# Fitting a nanobody to a Methanomicrobiales protein adenylyltransferase

The site on this protein adenylyltransferase from Methanomicrobiales posed a mixed chemical problem. A helix bearing leucines, alanine and polar side chains lay beside a strand with backbone groups available for hydrogen bonding. A nanobody had to cover the nonpolar surface without leaving buried polar groups unpaired.

All structures and binding outcomes here were computational estimates, and none was measured.

Target sequence: MSPHAHKECNALSLASFLQILSTALPDLQKRFKVREIGIVGSYARGEETAESDIDILVDFSEPIGWEVVDLKEHLEDLLSHKVDLILKGGITNRPRLFQAMTRDVVYVEA

Starting nanobody: QVQLQESGGGLVQAGGSLRLSCAASGSISNIEFMGWYRQAPGKQREFVAISSKEGRAIAGSVKGRFTISRDNAKNTVYLQMNSLEPEDTAVYYCNVNDGGVDYWGQGTQVTVSA

A model of the two together, with the target as the first chain:
């Protein structure tokens, strides 16, 4: 057995989701006005279960309305997984919540 | 099977810099991404950064201080670590996904003294 054999799938899941988001980022920026996007929560910490939703933190370059529902559905299609979408603008006025939500964020860059 | 050779770790004072390297060799088919994780004593392994053909991802705790880059001709990934802090002390593991299979390096120790 190779000393580099696979272990747990939780770390592998994070990297795979990040790659998918990286590939999609130009489209997300153009179609949904995404400025910044990252994975937070259990997936970012490597603590997810098979039943865990992917917590995605997002910030926008322009005001956005009902399009956020379309974004959530689009991300779920891309990742083939349930997504909990967290809007950065909705938590910036709560410093302790903001700090707790962003402590372990992993940002996708474009 | 893919083989990984990591280098560049060591002991450095806070505020210093190190550059990690990881070269992939062997039976390479199609590298999807290359990256770095780290594990401090008593903690879970945590994500640091990945690079793919399409883009990059980086942990918020190191954003602005660490930079990931690749030399595709050499199948080598680099992690430039600047403004190092004692909290960056960990074993750093190279991670390469080739053809959907994950490979891990043996790890290289980075120790940042106050």

Residues are numbered sequentially along each chain, not by an antibody scheme. In the starting model, binder Arg56, Ile58 and Gly60 formed backbone hydrogen bonds with target Glu109, Tyr107 and Val105, respectively. Binder Phe33, Phe47 and Ile50 lay against the helix. Each candidate was made from, and compared with, the best design so far, called the template.

## 1. E54R+I58V

The CDR2 pair E54R+I58V was predicted to bind worse than the starting design, which remained the template. Binder Glu54 had rested against target Thr23, while Ile58 had paired with target Tyr107 and leaned on Glu109. The candidate could not be placed reliably, so neither the charge reversal nor the shorter side chain could be singled out.

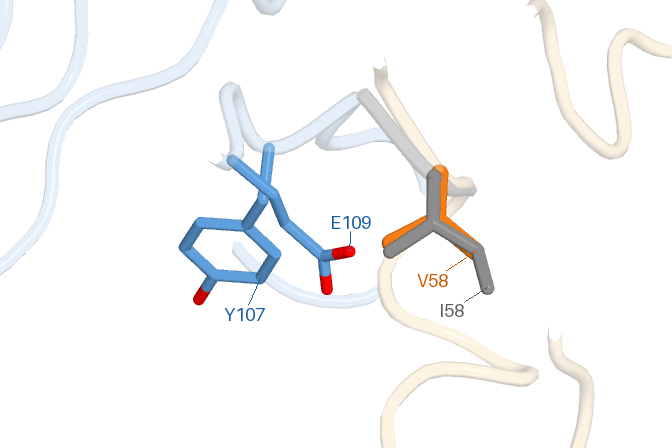
I58V beside target Tyr107 and Glu109, with the old side chain in gray, the new one in orange and target residues in blue. The close-ups each come from a single predicted structure, whose polar contacts are dashed; the text follows the consensus of the predictions, so the two can differ.

## 2. S52G

S52G, in CDR2, scored far above the template and replaced it. Serine and glycine both only grazed target Gln19. Nearby, binder Ile50 gained contact with target Gln19, and binder Glu54 left target Thr23. Glycine may have let the loop settle differently, but these small contact changes did not explain so large a gain.

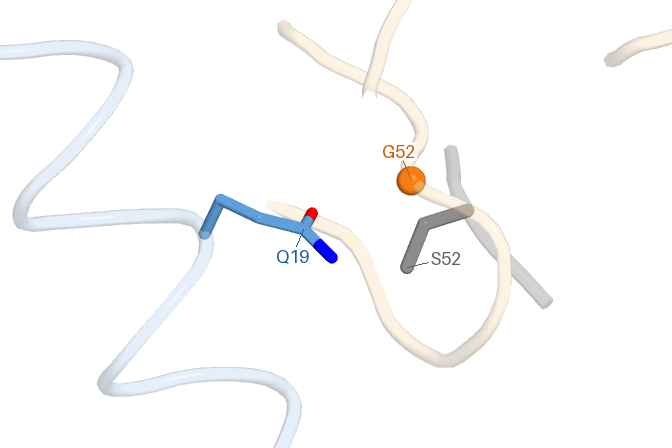
S52G next to target Gln19.

## 3. V101N+Y103T

With V101N+Y103T in CDR3, the nanobody was expected to be a much weaker binder, and the pair was dropped. Binder Val101 and Tyr103 had lain against target Lys7 and Ala5, respectively, whereas neither replacement held a consistent contact. Binder Ile50 also lost target Gln19. Reduced nonpolar contact was a plausible cause, though each mutation's share was unknown.

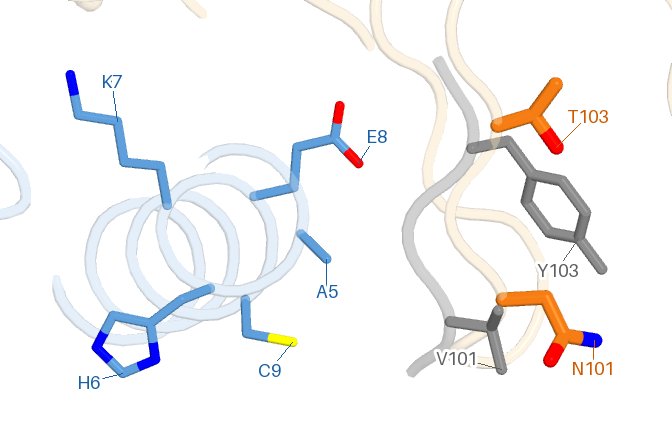
V101N+Y103T along the target stretch from Ala5 to Cys9.

## 4. F33Y+I50M

F33Y+I50M was computed to be favorable, and both mutations were carried forward. In CDR1, Tyr33 met target Ala15 and Gln19 as phenylalanine had. In CDR2, Met50 kept isoleucine's contacts with target Ala15, Leu18 and Gln19. Flexible methionine may have fitted the helix more closely, but the unchanged partners left the source of the gain unresolved.

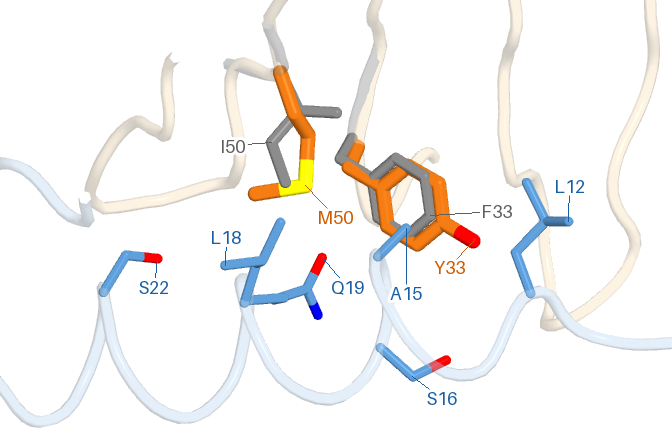
F33Y+I50M with target helix residues including Ala15, Leu18 and Gln19.

## 5. V101W

The CDR3 mutation V101W scored about level with the template and was not kept. Valine had only brushed target Glu8, while tryptophan spread across target Lys7, Glu8 and Cys9. The two chains' N-termini also met, with a backbone hydrogen bond between binder Val2 and target Ala5. Extra contact in this region thus brought no clear predicted benefit.

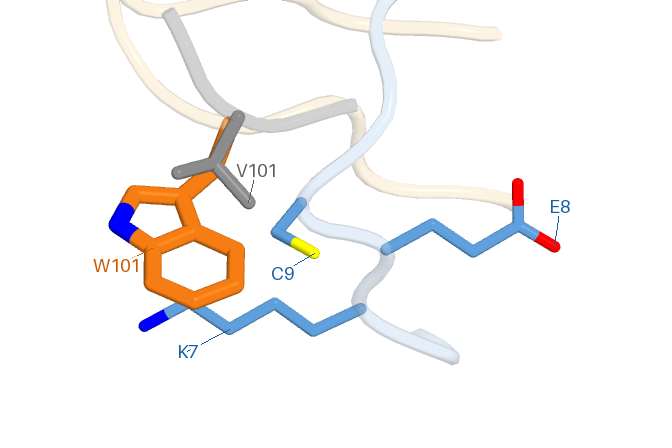
V101W beside target Lys7, Glu8 and Cys9.

## 6. R56S

Predicted binding was essentially unchanged by R56S in CDR2, so the template stood. Arginine had formed a salt bridge with target Glu109 and a hydrogen bond to the backbone of target Ala110. Serine lost both but preserved the backbone pairing with Glu109. The lost bonds may have been worth little, as is common where water competes for polar groups.

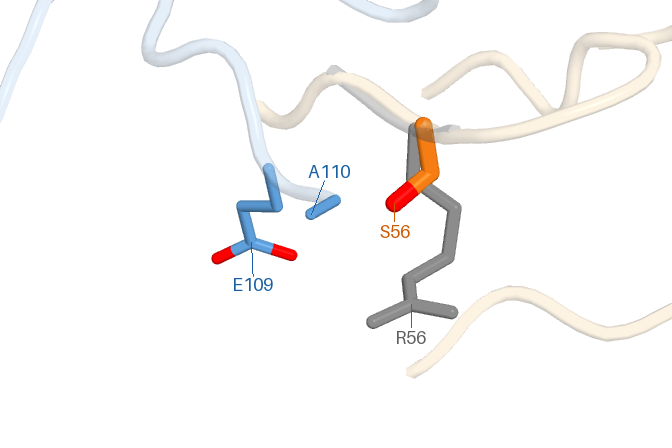
R56S near target Glu109 and Ala110.

## 7. E32N+D102K

E32N+D102K was predicted to destabilize the complex greatly and was discarded. Position 32 in CDR1 had only marginal contact with target Gln19 before and after. In CDR3, Asp102 had skimmed target His6, and lysine added equally faint contacts with target Lys7, Asn10 and Ser13. These contacts did not account for the loss, although added positive charge near target Lys7 may have contributed.

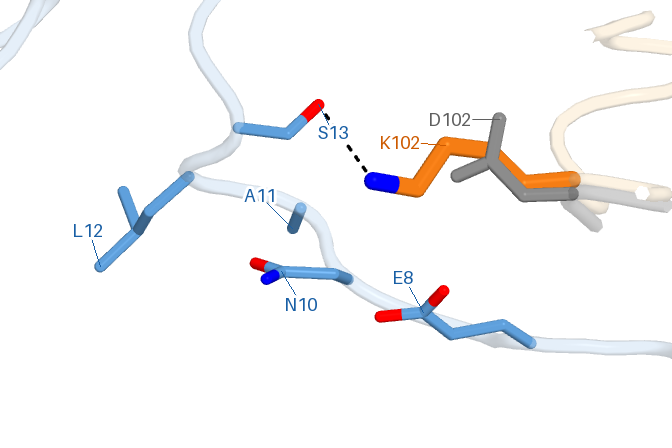
D102K with nearby target residues including Glu8, Asn10 and Ser13.

## 8. A57G+I58P

The candidate carrying A57G+I58P in CDR2 scored far below the template and was set aside. Binder Ala57 had contacted target Leu18, and binder Ile58 had paired with the backbone of target Tyr107. No dependable model of the new complex emerged. Proline lacks an amide hydrogen and restricts the backbone, so it may have disrupted strand pairing, but it was not tested alone.

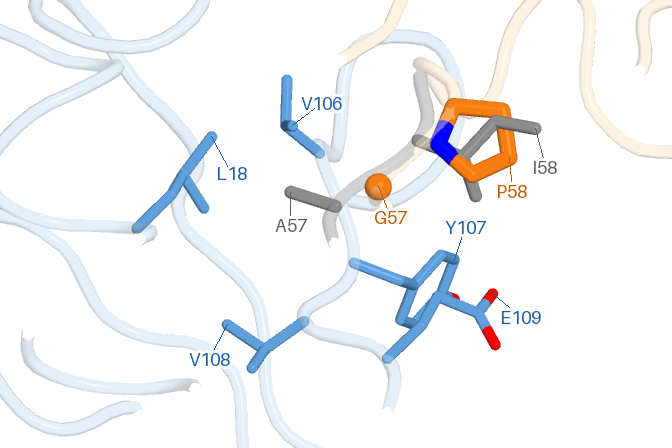
A57G+I58P beside target Leu18 and the strand from Val106 to Glu109.

## 9. G52T+A57G

G52T+A57G, both in CDR2, was predicted to bind better and became the template. Where Gly52 had scarcely reached target Gln19, threonine hydrogen-bonded to it and fitted against both it and target Ala15. Binder Gly57 gave up alanine's firmer contact with target Leu18.

The nanobody also shifted. Its Tyr33 gained contact with target Ala11, including a hydrogen bond to that residue's backbone, and its Glu32 reached target Leu12. Binder Phe47 lost target Leu18, and binder Met50 lost target Gln19. Threonine's methyl and hydroxyl groups plausibly suited this partly polar patch, and glycine may have allowed the shift, but their effects were not separated.

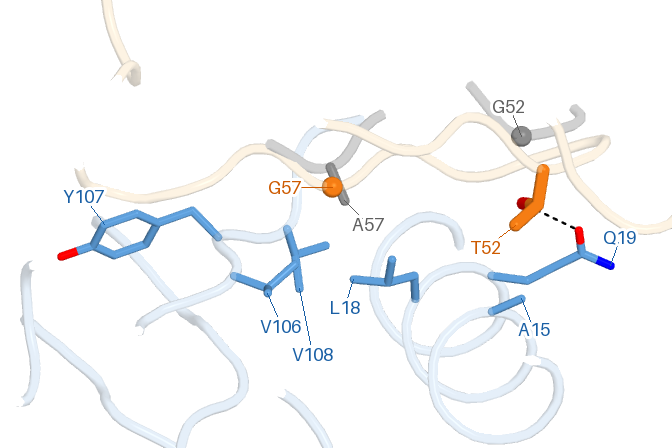
G52T+A57G with target Ala15, Leu18, Gln19 and the strand from Val106 to Val108.

## 10. R56T+A59F

The CDR2 mutations R56T+A59F were computed to be unfavorable and were not retained. Binder Arg56 had hydrogen-bonded with target Ser22, Glu109 and Ala110, whereas threonine only grazed the first two. Binder position 59 exchanged a faint contact with target Val105 for one with Val106. The nanobody sat differently, suggesting that the pair had disturbed its alignment along the strand.

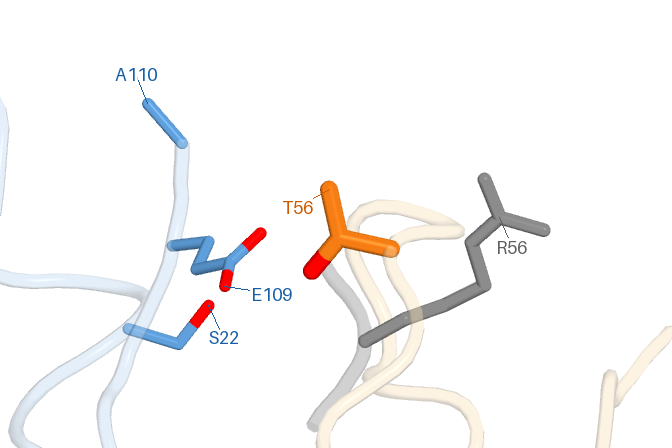
R56T near target Ser22, Glu109 and Ala110, with the old binder superimposed on the new pose.

## 11. Y33W+G55L

Y33W+G55L was expected to give a far weaker binder, leaving the template in place. Tyr33 in CDR1 had covered target Ala11, Leu12 and Ala15 and bonded to the Ala11 backbone. Gly55 in CDR2 had lightly met target Leu18, Gln19 and Ser22. The candidate's placement was uncertain, so crowding by either larger side chain remained only a possible explanation.

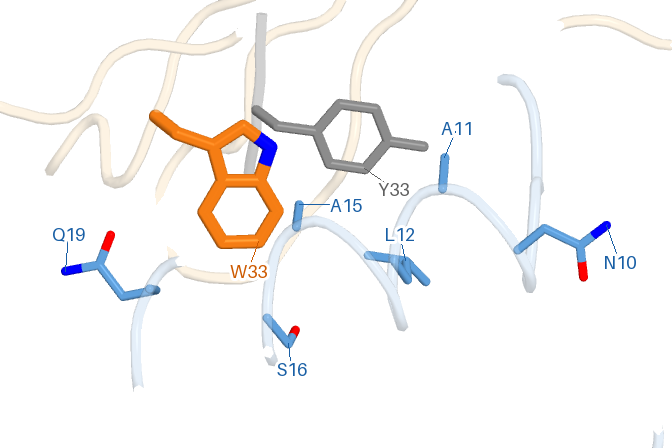
Y33W among target residues including Ala11, Leu12 and Ala15.

## 12. T52F+G57I

With T52F+G57I in CDR2, the candidate was predicted to bind much worse and went no further. Phenylalanine removed the hydroxyl of binder Thr52, which had hydrogen-bonded to target Gln19. Isoleucine added bulk where binder Gly57 had skirted target Leu18, Val106 and Tyr107. There may have been too little room, though no reliable complex was available to confirm this.

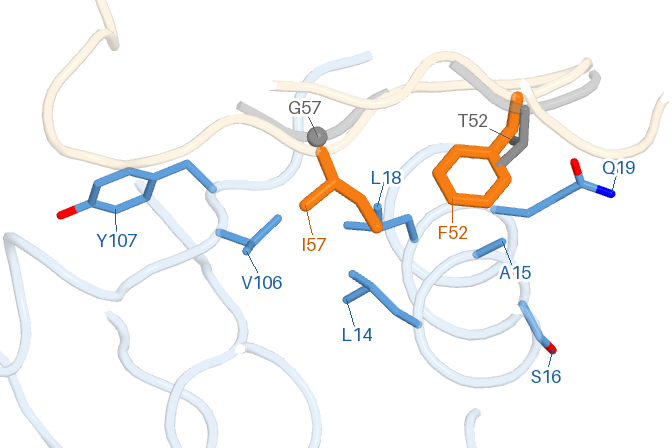
T52F+G57I overlaid on the earlier design's pose, near target Ala15, Leu18, Gln19 and Val106.

## 13. E54K+G100D

E54K+G100D was computed to be roughly neutral and was not adopted. In CDR2, Lys54 kept glutamate's contact with target Gln19, including a hydrogen bond from the binder backbone, which may explain why charge reversal was tolerated. In CDR3, Asp100 lost glycine's slight contacts with target Asn10 and Leu12, while binder Asn97 moved against that leucine.

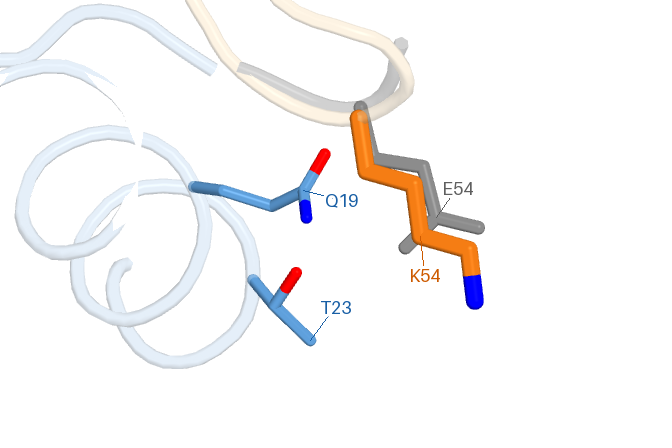
E54K beside target Gln19 and Thr23.

## 14. Y33A

On its own, Y33A in CDR1 was predicted to destabilize the complex, so tyrosine stayed. Alanine lost the hydrogen bond to target Ala11 and the contacts with target Ala11 and Leu12, and it hardly reached Ala15. Elsewhere, binder Arg56 traded its bond to target Ser22 and its packing against Glu109 for a salt bridge with the latter. Binder Ser61 gained a backbone bond with target Arg103. These changes apparently could not replace the tyrosine side chain.

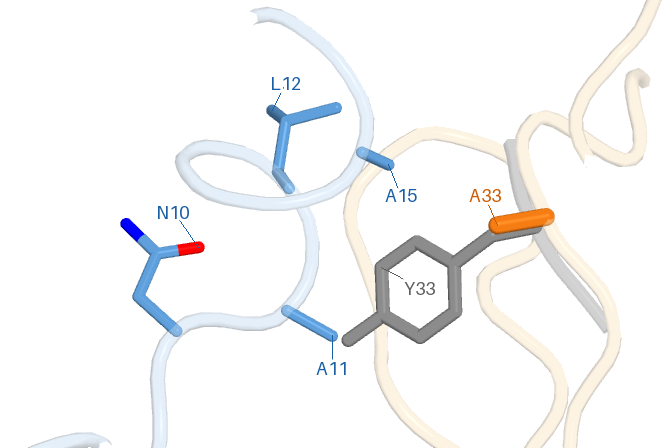
Y33A with target Asn10, Ala11, Leu12 and Ala15.

## 15. E32L

E32L in CDR1 scored about the same as the template, which was retained. Glutamate had rested against target Leu12, whereas leucine made only glancing contact despite being nonpolar. The salt bridge between binder Lys63 and target Glu36 also disappeared, suggesting that neither interaction was decisive.

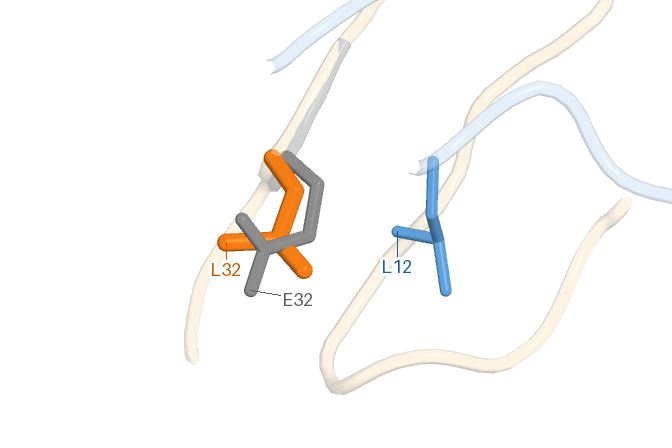
E32L next to target Leu12.

## 16. M50L+G55Y

The CDR2 pair M50L+G55Y was computed to be highly unfavorable and was rejected. Binder Met50 had covered target Ala15 and Leu18, while Gly55 had just reached target Leu18, Gln19 and Ser22. The new contacts could not be modelled with confidence. As in candidate 11, bulk at position 55 may have crowded the helix, but both candidates carried a second mutation.

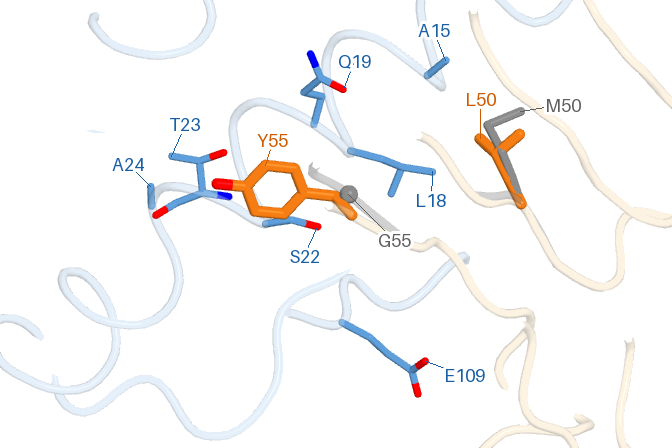
M50L+G55Y overlaid on the earlier design's pose, near target Ala15, Leu18, Gln19 and Ser22.

## The best design and what the predictions favored

Candidate 9 was the best overall and was predicted to bind far better than the starting nanobody. It carried F33Y+I50M+S52T+A57G relative to the start, and its interface was modelled with confidence.

Final nanobody: QVQLQESGGGLVQAGGSLRLSCAASGSISNIEYMGWYRQAPGKQREFVAMSTKEGRGIAGSVKGRFTISRDNAKNTVYLQMNSLEPEDTAVYYCNVNDGGVDYWGQGTQVTVSA

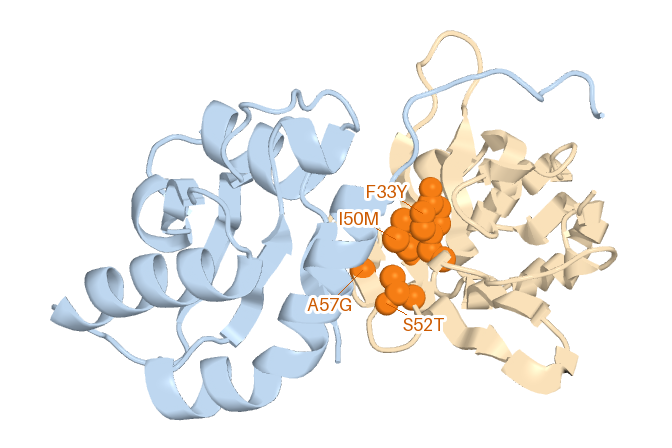
The final complex, with the target in pale blue, the binder in pale orange and side chains that differ from the start as orange spheres.

Along the target helix, the predictions favored nonpolar coverage combined with well-placed hydrogen bonds. Binder Tyr33 supplied both near target Ala11, and its advantage over alanine was shown by a single mutation. Binder Phe47 and Met50 together covered target Leu14, Ala15, Leu18 and Val106. Small residues were favored at binder positions 52 and 57, the best combination being threonine, bonded to target Gln19, with glycine.

Along the target strand, the favored design kept backbone pairing through binder positions 56, 58 and 60. Arginine at 56 appeared dispensable in the template where serine preserved that pairing, and extra bulk at 101 brought no clear gain.

The predictions disfavored proline at binder position 58, large side chains at 52, 55 and 57, small polar replacements at 101 and 103, and the shift toward positive charge at 32 and 102. Each of these cautions came from paired mutations, so they apply most firmly to the combinations tried.